Client: The target is the PDZ domain of human Regulator of G-protein signaling 12.

Target sequence: SVEVARGRAGYGFTLSGQAPCVLSCVMRGSPADFVGLRAGDQILAVNEINVKKASHEDVVKLIGKCSGVLHMVIAEG

Starting minibinder: SALFRAIYEILKEFRDNSASFSPEEMELGQNIVDFAEGEGEPDDAAAERAKEGIIRLGRKLGVDLDEKEVEKMSAKELRKMLRDIFDELERQ

Structure prediction before any mutation:
């Protein structure tokens, strides 16, 4: 699992797919980059909520509600 | 200024909702950040990429942005404004 702070330009990643969503881009120099997240990683949980079967829209909304440290469970791709 | 506030709104929405953006839109944001964080004399080509990013993200977000004023900014003016905006966002 990882904890990602929100920086001045956000967490620094975007998603594609669903069930599970996959990181499609990680901004260089971002908090996501700092903690070692990479394109291809799968998102399994967000803030202790299982998202393995969640829609893309639901996962994006869940992340967007967070203004602080984002806690995620990741499966490396 | 109105320009400052419009660009601030664009970058704040980018910060708050980045996971909803496409990979292409994330590259636009990367160009803006890279330009703002660059050292030495501002690179004109990088400034133009940052301006394109601001304009395209503004259009996506529906922000009322004076695109002609963005296009007229010197690289030096743009970098100062972007740094000021990012500094303010960090305080929040």
């Amino acid at each position: 699992s990882v904890e990602v702070a929100r920086g001045r330009a956000g967490y620094g990643f975007t998603l594609s797919g669903q069930a599970p969503c996959v990181l499609s881009c990680v901004m260089r120099g971002s908090p996501a980059d700092f903690v070692g997240l990479r394109a291809g990683d799968q998102i399994l949980a967000v803030n202790e909520i299982n998202v393995k079967k969640a829609s893309h829209e639901d996962v994006v909304k869940l992340i967007g509600k967070c203004s602080g440290v984002l806690h995620m469970v990741i499966a490396e791709g | 200024s109105a320009l400052f506030r419009a660009i601030y709104e664009i970058l704040k929405e980018f910060r708050d909702n980045s996971a909803s953006f496409s990979p292409e839109e994330m590259e636009l944001g990367q160009n803006i950040v890279d330009f703002a964080e660059g050292e030495g004399e501002p690179d004109d080509a990088a400034a133009e990429r940052a301006k394109e990013g601001i304009i395209r993200l503004g259009r996506k977000l529906g922000v009322d942005l004076d695109e002609k004023e963005v296009e007229k900014m010197s690289a030096k003016e743009l970098r100062k404004m972007l740094r000021d905006i990012f500094d303010e966002l960090e305080r929040q």

Consultant: Every structure and outcome here is a computed prediction, and no binding has been measured.

Client: What happens with alanine 19 to leucine in the binder?

Consultant: Predicted binding is weaker, so the starting design remains the reference. Ala19, in the binder's first helix, touches target Ile63 and makes a backbone hydrogen bond to target Thr14. Leucine keeps both and also reaches target Phe13, Leu15 and Val60, while binder Arg15 loses contact with target Arg6. Leucine suits such hydrophobic neighbours chemically, but its bulk may shift the helix.

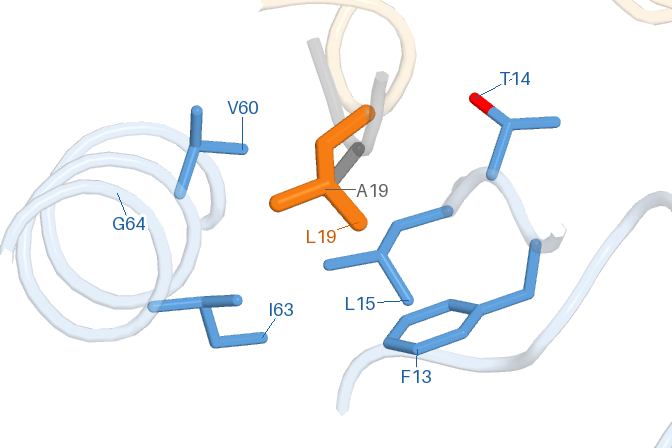
Alanine 19 to leucine near target Phe13, Leu15, Val60 and Ile63, with the old side chain gray, the new one orange and target residues blue. In every panel, a dashed line is a polar contact in that particular model; the text goes by what most predictions agree on, which may be fewer bonds.

Client: How about phenylalanine 14 to lysine, alanine 19 to aspartate and phenylalanine 86 to tyrosine?

Consultant: This variant scores far below the reference and has no reliable placement on the target. In the reference, binder Phe14 lies against target Met27, and binder Phe86 against target Arg8. Putting charges at the nonpolar contacts of positions 14 and 19 could be costly, but the swaps cannot be judged separately.

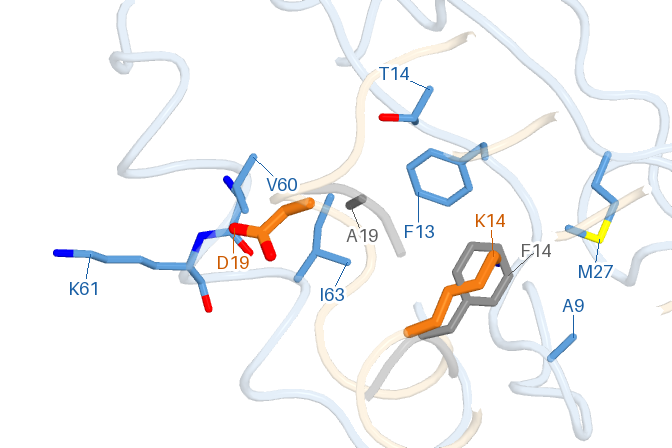
Alanine 19 to aspartate and phenylalanine 14 to lysine, laid onto the earlier pose near target Phe13, Met27 and Ile63.

Client: And arginine 15 to tyrosine?

Consultant: The modelled interface deteriorates sharply, leaving no trustworthy pose. Binder Arg15 lies along the target loop at Arg6, Arg8, Ala9 and Gly10, despite sharing a positive charge with Arg6. Its long, flexible side chain probably follows that loop in a way a rigid ring cannot.

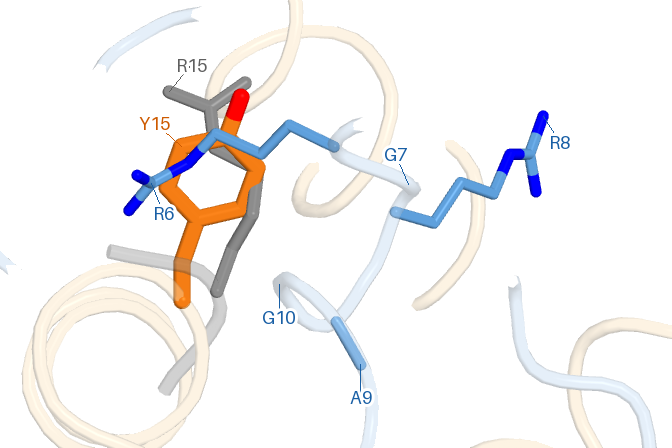
Arginine 15 to tyrosine beside the target loop from Arg6 to Gly10.

Client: What about arginine 15 to glutamate, with proline 23 to aspartate and valine 33 to isoleucine?

Consultant: Predicted binding is much weaker, and the binder's position is again uncertain. Pro23 and Val33, in its second helix, only graze the target in the reference. Glutamate might seem a natural partner for target Arg6, yet both variants lacking binder Arg15 fare badly. That suggests arginine's fit matters, though the accompanying swaps may contribute here.

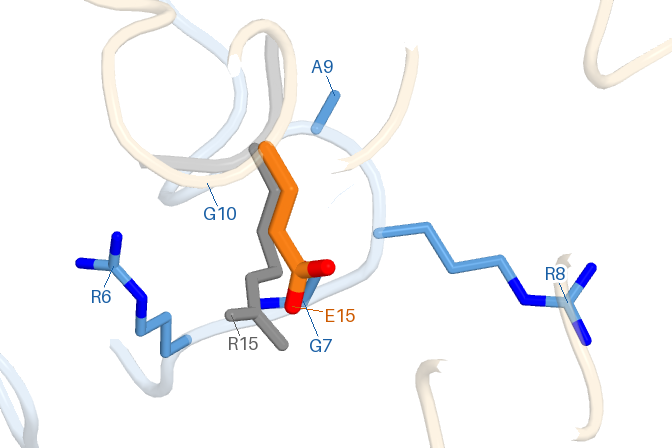
Arginine 15 to glutamate, shown with target Arg6, Arg8, Ala9 and Gly10.

Client: What does glycine 29 to alanine do?

Consultant: The modelled interface improves, and this variant becomes the reference. Binder position 29 only brushes target Met27 before and after, but binder Val33, a helical turn away, now rests against that methionine. Alanine favors a helix more than glycine does, so it may steady the second helix against the target.

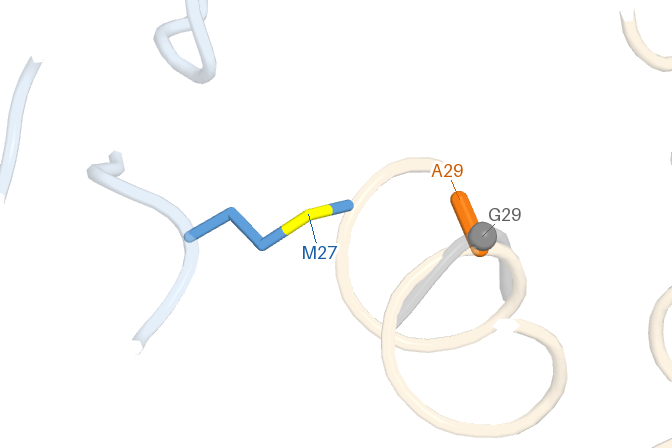
Glycine 29 to alanine next to target Met27.

Client: How do serine 22 to threonine, leucine 61 to alanine and glutamate 90 to leucine fare together?

Consultant: They score above the reference, and all are carried forward with Ala29. Binder Glu90, in the fifth helix, hardly meets target Arg8, whereas Leu90 settles against it, plausibly along the nonpolar stem of the arginine. Binder position 22 still just skims target Thr14, and position 61 has no lasting target contact. The Leu90 contact is a tempting explanation, but the credit belongs to the group.

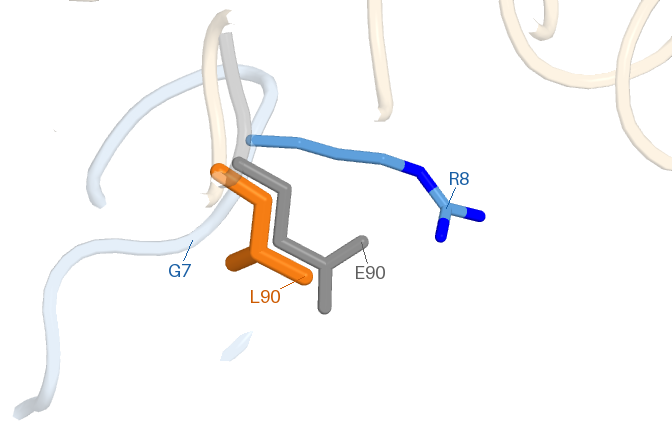
Glutamate 90 to leucine near target Gly7 and Arg8.

Client: What comes of aspartate 34 to glutamate?

Consultant: It is expected to hurt, so Asp34 stays. Either acid on the binder's second helix forms a salt bridge with target Arg28, and binder Gln30 even gains contact with target Met27. The contacts don't explain the loss, although the longer side chain may give up more freedom to make the same bridge.

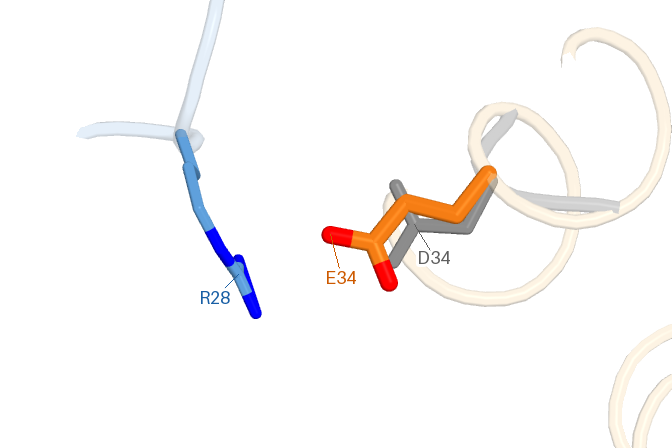
Aspartate 34 to glutamate with target Arg28.

Client: Suppose we take glutamate 13 to tyrosine, phenylalanine 14 to threonine and lysine 68 to aspartate?

Consultant: That variant scores below the reference. Binder Phe14 now covers target Ala9 and Met27, whereas the smaller threonine scarcely reaches Ala9. Binder Arg15 loses target Arg8 and Gly10, and binder Ala19 loses its packing against target Leu15. In exchange, binder Ser18 hydrogen-bonds to the backbone of target Ala9, and binder Gln30 meets target Met27. Binder positions 13 and 68 make no steady target contact, but that doesn't clear them of blame.

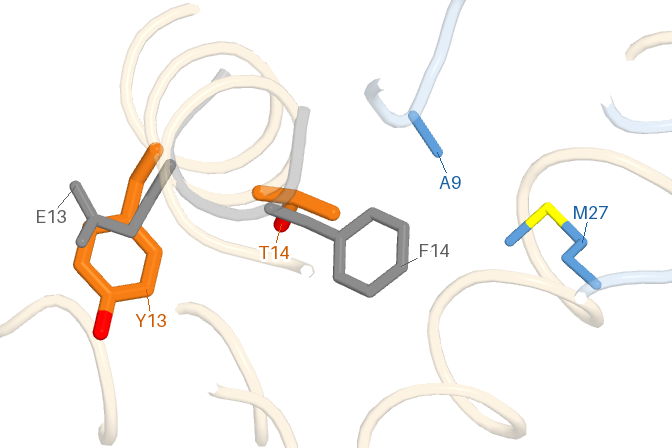
Phenylalanine 14 to threonine and glutamate 13 to tyrosine, with target Ala9 and Met27.

Client: What about alanine 19 to phenylalanine, alanine 29 to histidine and glutamate 37 to glycine?

Consultant: Predicted binding is far weaker. In the current reference, binder Ala19 touches target Leu15 and Ile63 and makes a backbone-to-backbone hydrogen bond with that leucine. Phenylalanine keeps these and adds target Phe13, Val60 and Gly64. Binder His29 contacts target Ala9 and Met27, while binder Phe14 loses both and Val33 loses the methionine, which suggests crowding. Glycine at 37 also removes the binder's packing and salt bridge from that position to target Arg8. Any of these could contribute.

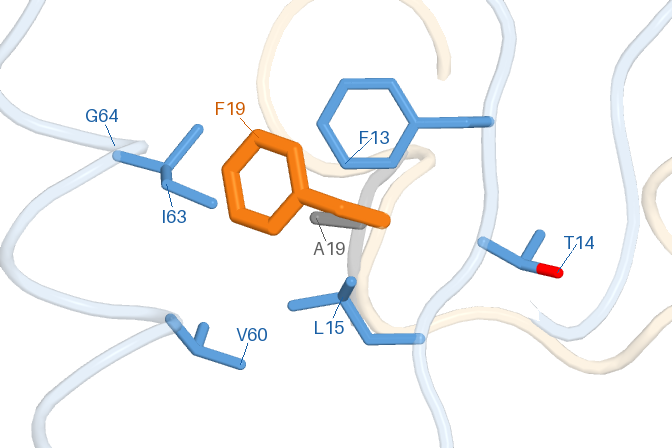
Alanine 19 to phenylalanine among target Phe13, Leu15, Val60, Ile63 and Gly64.

Client: And serine 20 to glutamine, phenylalanine 21 to methionine and glutamate 41 to aspartate?

Consultant: The modelled interface deteriorates. Binder position 20 still meets target Val60, loop position 21 still grazes target Thr14, and position 41 still has no stable target contact. Binder Phe14 does slip off target Ala9, perhaps through a change in the binder's own packing, but no single swap can be held responsible.

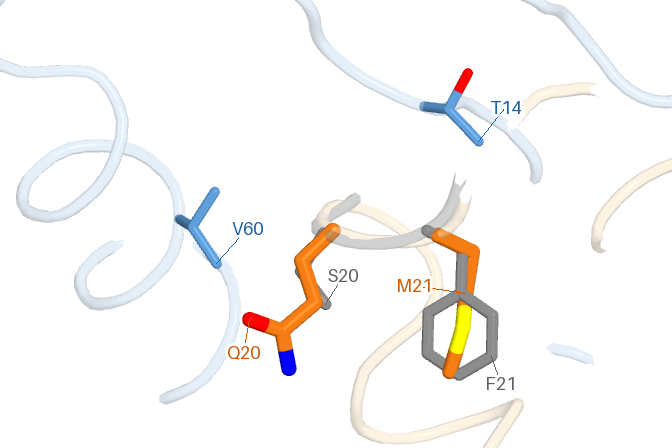
Serine 20 to glutamine and phenylalanine 21 to methionine near target Thr14 and Val60.

Client: What follows from aspartate 16 to leucine, alanine 19 to serine and aspartate 34 to glutamate?

Consultant: Together they are expected to hurt badly. Leucine cannot make binder Asp16's salt bridge with target Arg6. Binder Ser19 keeps the backbone hydrogen bond but trades packing on target Leu15 and Ile63 for Phe13. Binder Arg15 gains backbone hydrogen bonds along target Arg6 to Arg8 but loses Gly10, and binder Val33 leaves target Met27. Glu34 still bridges to target Arg28, though that swap is already unfavorable alone. The new hydrogen bonds apparently cannot offset the losses.

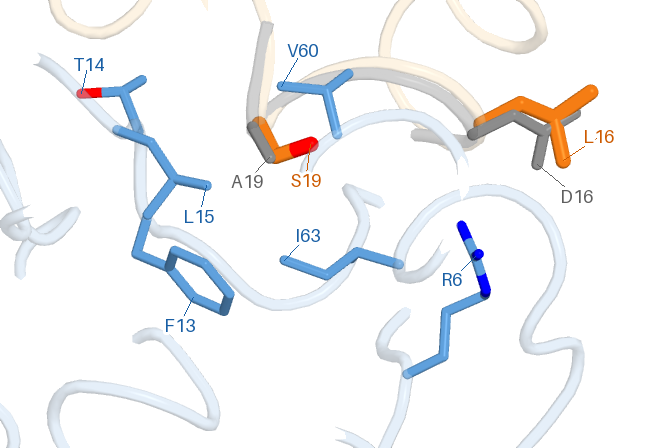
Alanine 19 to serine and aspartate 16 to leucine, with target Arg6, Phe13, Leu15 and Ile63.

Client: What about threonine 22 to serine, alanine 29 to glycine and alanine 61 to leucine?

Consultant: Predicted binding is weaker. These swaps restore the starting binder except for Leu90, with no clear change in their own contacts. So Leu90 alone does not match the reference. The drop fits the idea that Ala29 steadies its helix, while the roles of Thr22 and Ala61 remain unresolved.

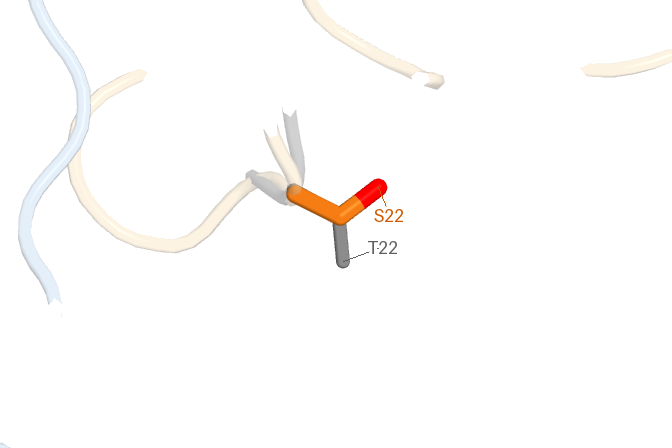
Threonine 22 to serine, with no target residue near enough to draw.

Client: How does lysine 12 to arginine do?

Consultant: It scores about level with the reference, which keeps its lysine. This position in the binder's first helix has no steady target contact with either residue, and the positive charge is preserved.

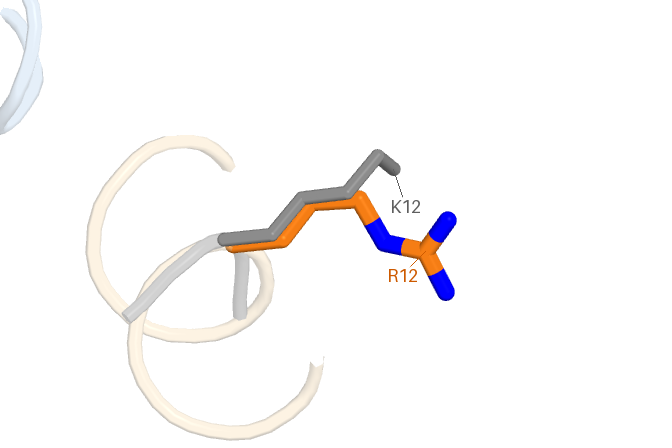
Lysine 12 to arginine, with no target residue in drawing range.

Client: And alanine 19 to glutamate, phenylalanine 86 to tryptophan and glutamine 92 to lysine?

Consultant: The variant falls far below the reference, with no dependable pose from which to read contacts. Glutamate would put a charge where binder Ala19 meets hydrophobic target Leu15 and Ile63. Tryptophan enlarges the ring beside target Arg8, and lysine adds positive charge at the binder's end, near target Arg6. Each is a plausible cost, and none is isolated.

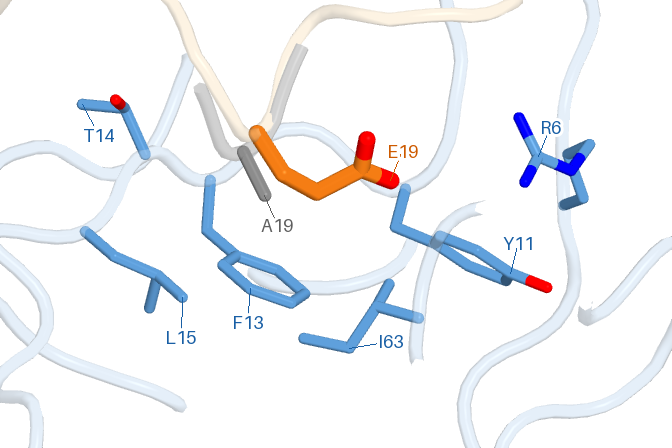
Alanine 19 to glutamate, shown with target Phe13, Thr14, Leu15 and Ile63.

Client: What does lysine 60 to arginine give?

Consultant: Predicted binding is essentially unchanged, and the swap is not kept. Neither side chain, on the binder's third helix, holds a contact with the target.

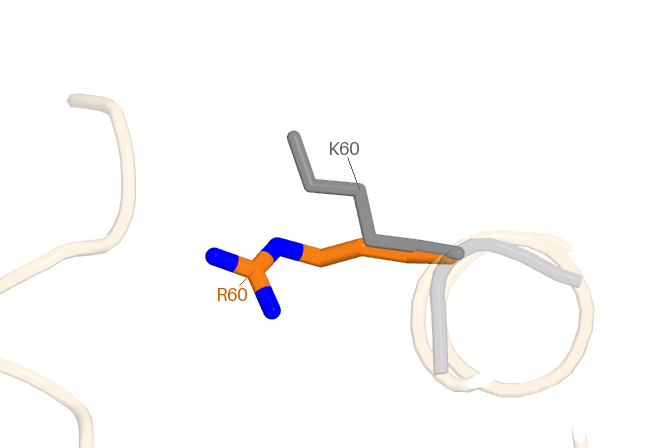
Lysine 60 to arginine, with no target residue close enough to show.

Client: What about glutamate 13 to tyrosine alone?

Consultant: It is expected to hurt. Neither residue at binder position 13 steadily touches the target, so contacts offer no explanation. This also means the earlier variant containing Tyr13 and Thr14 cannot establish what losing binder Phe14 costs.

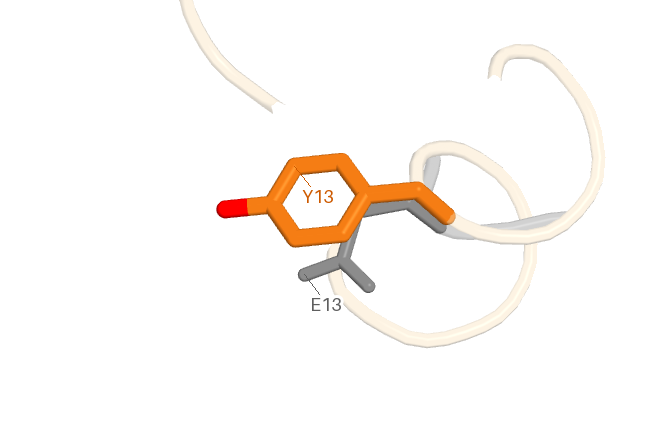
Glutamate 13 to tyrosine, with no target residue nearby to draw.

Client: Which design comes out best overall?

Consultant: The one carrying glycine 29 to alanine, serine 22 to threonine, leucine 61 to alanine and glutamate 90 to leucine. It scores far above the start, with a confidently predicted interface.

Final sequence: SALFRAIYEILKEFRDNSASFTPEEMELAQNIVDFAEGEGEPDDAAAERAKEGIIRLGRKAGVDLDEKEVEKMSAKELRKMLRDIFDELLRQ

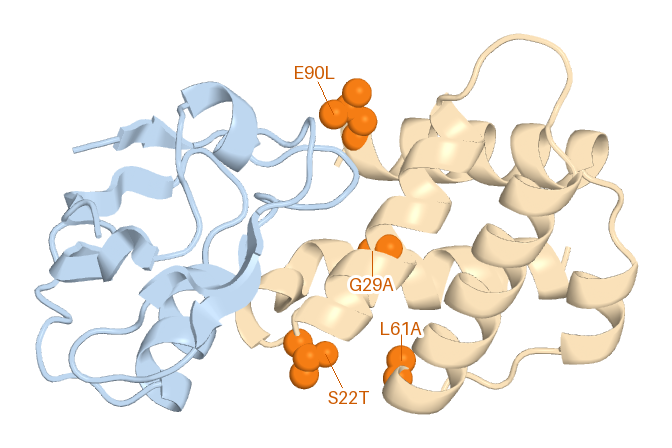
The final complex, with the target pale blue, the binder pale orange and side chains that differ from the start as orange spheres.

Client: So what does this target want from a binder?

Consultant: The predictions favor arginine at binder position 15 along the target's Arg6 to Gly10 loop, and a small, nonpolar alanine at 19, bonded through its backbone to target Leu15. The best model pairs binder acids with target arginines: Asp16 with Arg6, Glu37 with Arg8, and Asp34, preferred over glutamate, with Arg28. Binder Phe86 and Leu90 also lie against target Arg8.

Target Met27 is surrounded by hydrophobic binder residues Phe14, Met26 and Val33, with Ala29 preferred over glycine nearby. Binder Met26 also spans target Gly12 to Thr14 and Cys25, and binder Gln30 hydrogen-bonds to the backbone of target Arg28, though neither is tested by a swap.

The predictions argue against replacing binder Arg15, lengthening Asp34, putting tyrosine at 13 or enlarging Ala19. Charged or polar residues at 19 also fare badly, though only in combinations. Extra contacts alone do not ensure stronger predicted binding.